Mutating a minibinder against a bacterial aminotransferase domain

The target was a bacterial aminotransferase class I/classII domain-containing protein.

Target sequence: MSAAAIAIGTAAYRDRDWISRMRLRLTAEAVSLDTVLSEAGLRPIGACPLFRLVETDNAQALFETLAARAILTRPFIENPRWLRFGLPADENAFVRLKEALVHG

Starting binder sequence: SSLKEKIKSILETALEIYEESDGEDEEDGEEIAVEALKGVFSILGIDPTAFPEMPDPDPAELLAMMQELLDLAEEDS

All structures and outcomes here were computed, so the verdicts reflect predicted interface scores and not measured affinities.

The first mutant, F41->L in the binder's second helix, was inferior by the score to the starting design, which remained the baseline. F41 had rested against target L50, whereas the leucine mutant could not be placed reliably. Leucine is also hydrophobic, so the size or flat face of the ring may have mattered.

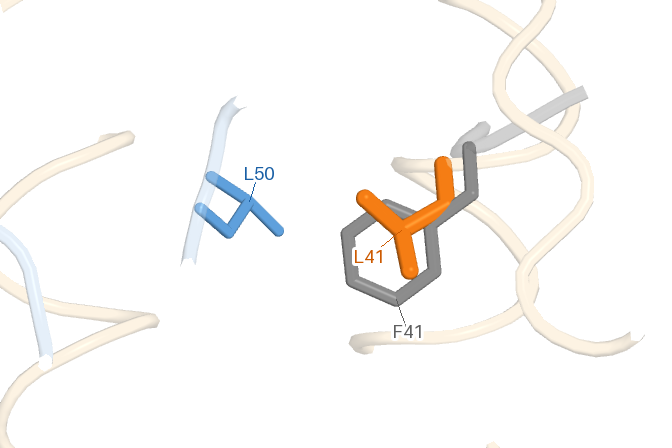
F41->L beside target L50, with the old side chain in gray, the new one in orange and target residues in blue. Dashes in these pictures mark polar contacts in a single prediction; the text counts only contacts that most of the models share.

With E61->Y in the third helix, the modelled interface deteriorated sharply, and the mutation was dropped. E61 had formed salt bridges with target R74 and R84. The mutant's position on the target was uncertain, plausibly because a bulky, neutral tyrosine could not supply the negative charge that suits these arginines.

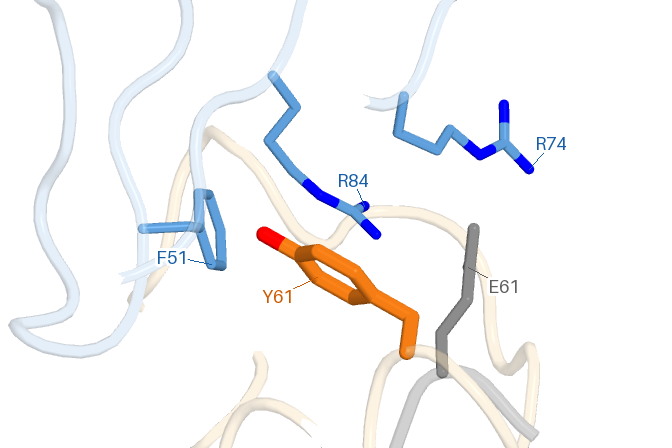
E61->Y laid onto the earlier design's pose, with target F51, R74 and R84.

K4->N, in the first helix, was predicted to diminish binding and was not kept. K4 had lain against target W18, and no dependable binding mode emerged without it. Lysine's long aliphatic stem can cover a tryptophan ring, which the short, polar asparagine probably did less well.

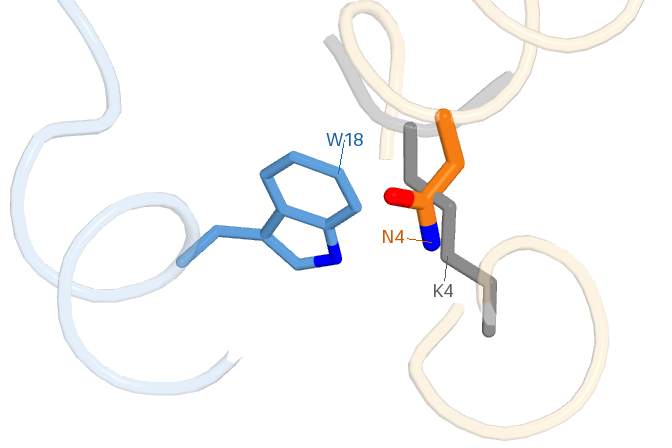
K4->N next to target W18.

A50->L, in the loop after the second helix, made the modelled interaction much stronger and became the baseline. Alanine had only grazed target A47, while leucine packed against it. The binder also shifted: its F41 gained target C48 and P49, and its I46 reached R23, while its L3 left A11 and A12 and its I10 left A4. The benefit may have come from this reseating as well as from the larger hydrophobic side chain.

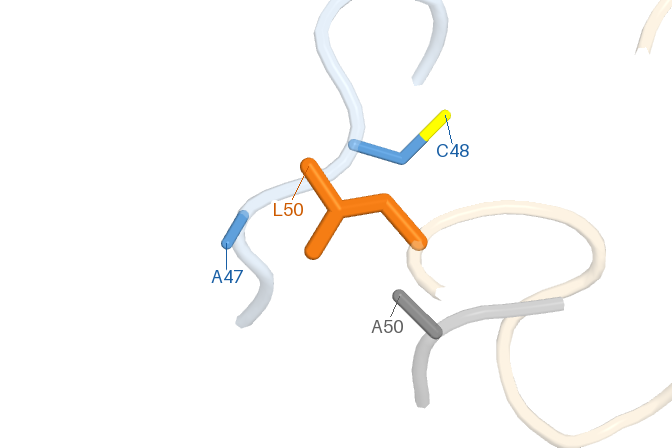
A50->L with target A47 and C48.

The next mutant combined I7->F, F41->M and E61->S, one in each helix. It was far inferior by the score and was discarded. In the baseline, I7 touched target W18, F41 covered C48, P49 and L50, and E61 paired with R74 and R84. The mutant had no trustworthy placement. Losing the ring at 41 and the charge at 61 fitted the earlier results, but no single mutation could be blamed.

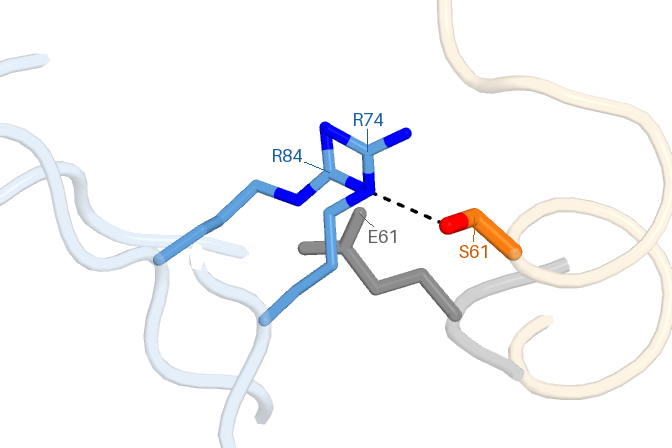
E61->S with target R74 and R84.

After E53->D, in the loop between the second and third helices, the modelled interaction got weaker, so the baseline stood. E53 had touched target G46, C48 and F51 and hydrogen-bonded to the backbone of A47 and C48. Aspartate held no lasting contact, although binder M54 picked up target L53. With the charge unchanged, the likely problem was a side chain one methylene shorter.

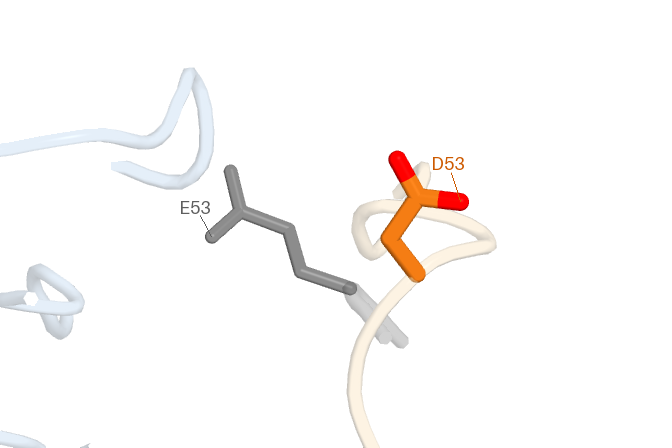
E53->D with the old binder laid onto the new pose and no target residue near enough to draw.

D76->I, near the binder's C-terminus, was predicted to boost binding and was carried forward. Aspartate had touched target W18 and formed a salt bridge with R21. Isoleucine gave up that bridge, kept the backbone hydrogen bond to W18, and nestled among W18, R21, M22 and R25. Nonpolar contact with the ring, the methionine and the arginine stems apparently outweighed the charge pair. Target M22 also traded binder A73 for L72, and binder E53 lost its hydrogen bond to A47.

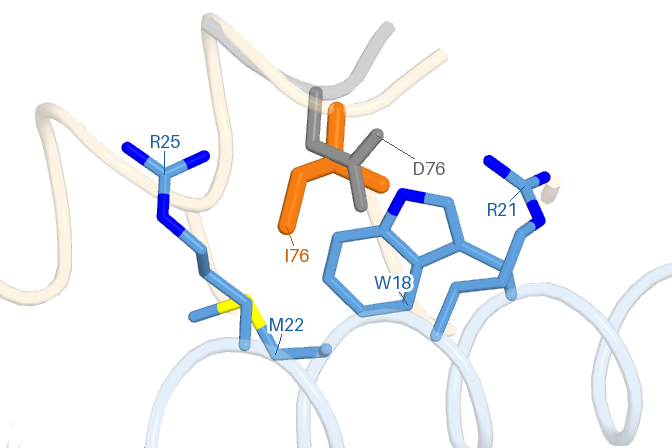
D76->I among target W18, R21, M22 and R25.

E68->M, in the third helix, left the score essentially unchanged and was not adopted. E68 had sat close to the like charge of target E29. Methionine removed that pairing and touched target L87, and binder E53 regained its bond to the A47 backbone. These seemingly helpful changes did not explain the flat result.

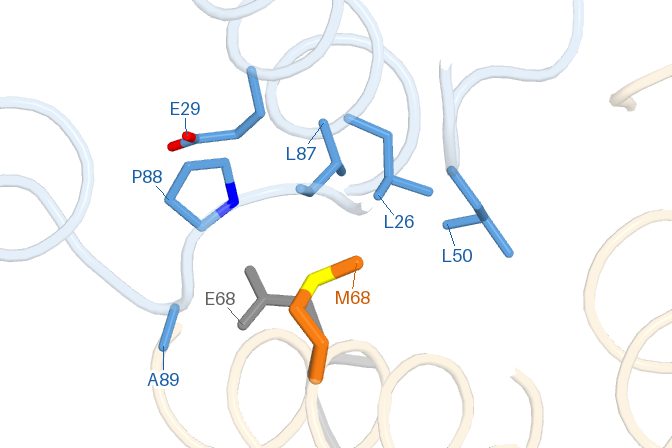
E68->M with target L26, E29, L50, L87, P88 and A89.

E68->T at the same site also scored about level with the baseline, which was retained. Threonine likewise removed the charge near target E29, but only brushed target L50 and L87. Together, the two mutants suggested that the repulsion cost little.

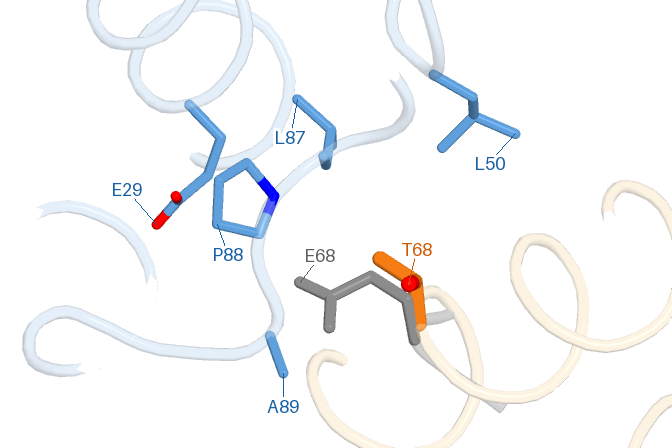
E68->T with target E29, L50, L87, P88 and A89.

L69->F, one residue further along, was predicted to diminish binding greatly and was set aside. Leucine had fitted against target L26 and L50. Phenylalanine kept both and added M22, but binder D56 lost its backbone hydrogen bond to target R84. The larger ring may have disturbed the fit elsewhere, so an added contact did not mean a better interface.

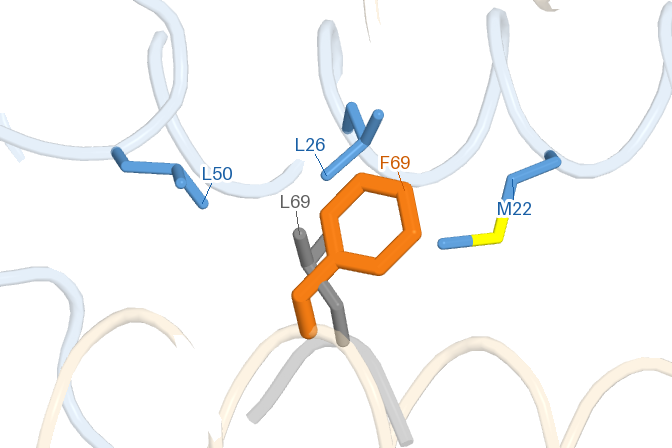
L69->F with target M22, L26 and L50.

K38->E in the second helix, L72->F in the third and I76->E near the C-terminus were made together. The modelled interface deteriorated severely, and none was kept. K38 had made no consistent contact, L72 had lain against target M22, R25, L26 and E29, and I76 had covered W18, R21, M22 and R25. The mutant could not be positioned with confidence. Crowding at 72 or the return of an acid at 76 could have contributed, but neither was isolated.

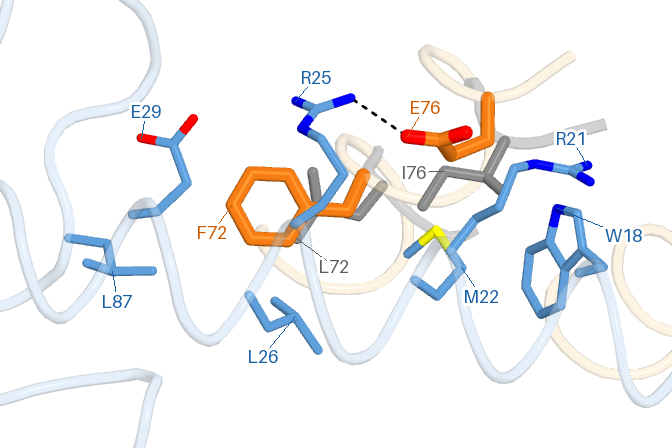
L72->F and I76->E with target W18, R21, M22, R25, L26, E29 and L87.

E61->P, in the third helix, proved far inferior by the score and was rejected. Proline touched target L72 and R74 but could not replace glutamate's salt bridges to R74 and R84. Binder D56 formed a bridge to R74, and binder G45 gained a backbone hydrogen bond to R23, but binder P55 lost target F76, W82 and R84. Every mutant lacking E61 had fared badly, which pointed to its charge, though proline may also have strained the helix.

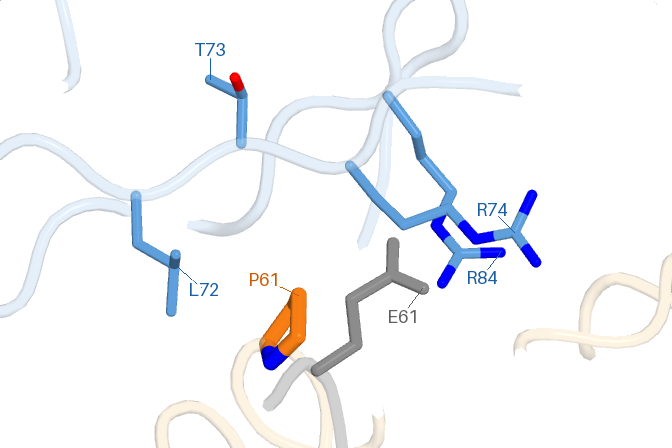
E61->P with target L72, T73, R74 and R84.

The loop mutation E53->Q made no appreciable difference to predicted binding, and the baseline stayed. In this baseline's model, glutamate had no persistent contact with the target, and neither did glutamine. Length may have mattered more here than charge, although the shorter aspartate had been tested on an earlier baseline.

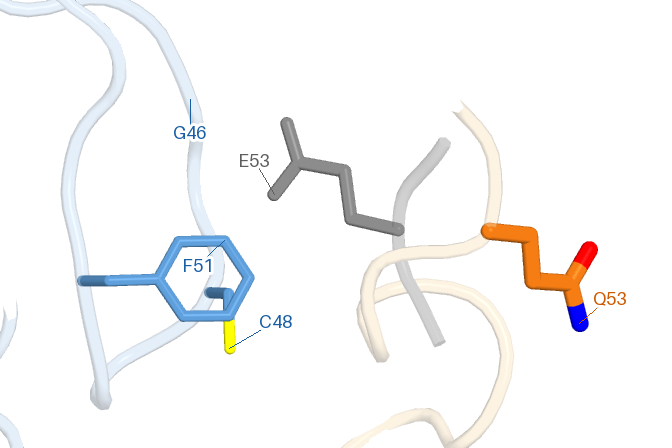
E53->Q near target G46, C48 and F51.

With F41->I in the second helix, the modelled interaction got weaker, and phenylalanine was retained. Its ring had spanned target C48, P49 and L50, whereas isoleucine reached only L50. A new contact between binder M54 and target F51 did not compensate. As with leucine, a smaller aliphatic side chain seemed unable to stand in for the ring.

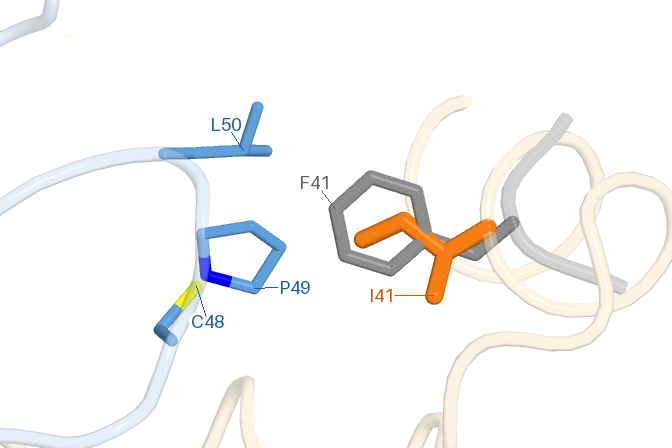
F41->I with target C48, P49 and L50.

L3->A and K4->R in the first helix were combined with M65->I in the third. The modelled interface improved, and this mutant became the baseline. L3 had touched target D15 and I19; alanine touched W18 and I19 and kept the backbone hydrogen bond to D15. Arginine lay against W18 as lysine had, and I65 kept methionine's contacts with target L50 and F51. Elsewhere, binder F51 gained target L50, and binder E53 engaged G46 and the A47 backbone, while binder S2 lost a hydrogen bond to D15 and binder I46 left P49. Small adjustments in fit may have helped, but the credit could not be divided among the mutations.

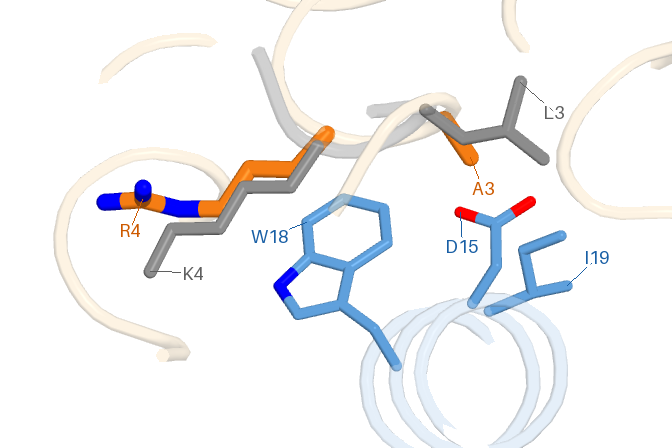
L3->A and K4->R with target D15, W18 and I19.

L44->E, in the second helix, was predicted to diminish binding substantially and was not kept. Leucine had leaned on target M22, with its backbone hydrogen-bonded to R23. The glutamate mutant found no convincing placement, probably because it put a charge against a nonpolar surface.

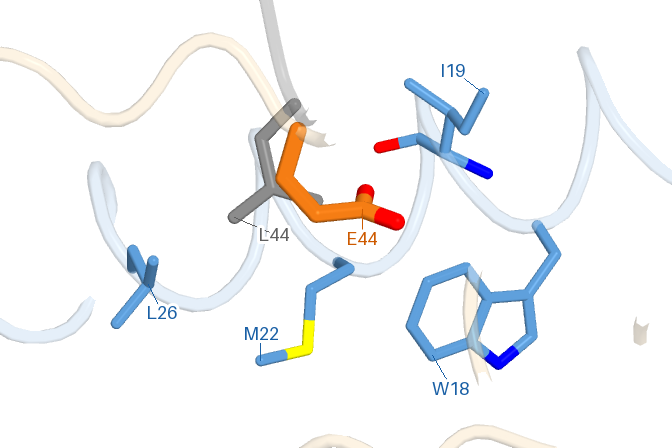
L44->E laid onto the earlier design's pose, with target W18, I19, M22 and L26.

The best design overall carried L3->A, K4->R, A50->L, M65->I and D76->I. It was far superior to the start by the score, and its interface was predicted with confidence.

Final binder sequence: SSAREKIKSILETALEIYEESDGEDEEDGEEIAVEALKGVFSILGIDPTLFPEMPDPDPAELLAIMQELLDLAEEIS

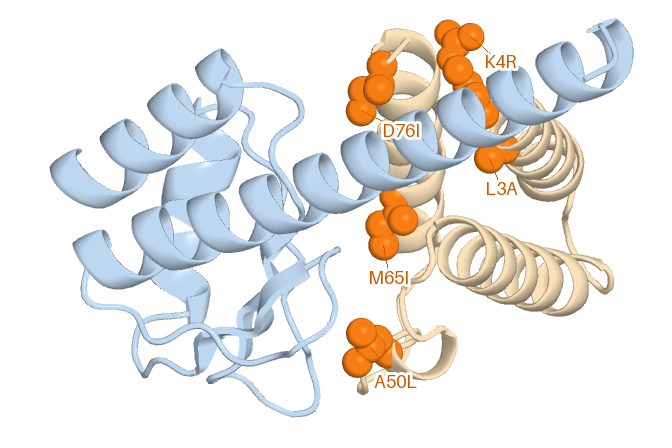
The final complex, with the target in pale blue, the binder in pale orange and the side chains that differ from the start as orange spheres.

For this target, the predictions favored hydrophobic cover of two neighboring surfaces. On the helix bearing target W18, M22 and L26, they favored isoleucine at binder position 76, leucine at 44 and 69, and a long lysine or arginine at 4. Binder L72 also lay there but was never varied alone. Around the target loop from A47 to L50, they favored phenylalanine at 41 and leucine at 50, with I65 adding nonpolar contact. The main polar anchor appeared to be binder E61, facing target R74 and R84. Position 53 accepted glutamate or glutamine, and 68 was indifferent to the replacements tried.

The predictions argued against removing the acid at 61, introducing one at 44, shortening the side chain at 4 or 53, swapping the ring at 41 for an aliphatic group, or enlarging 69 to phenylalanine.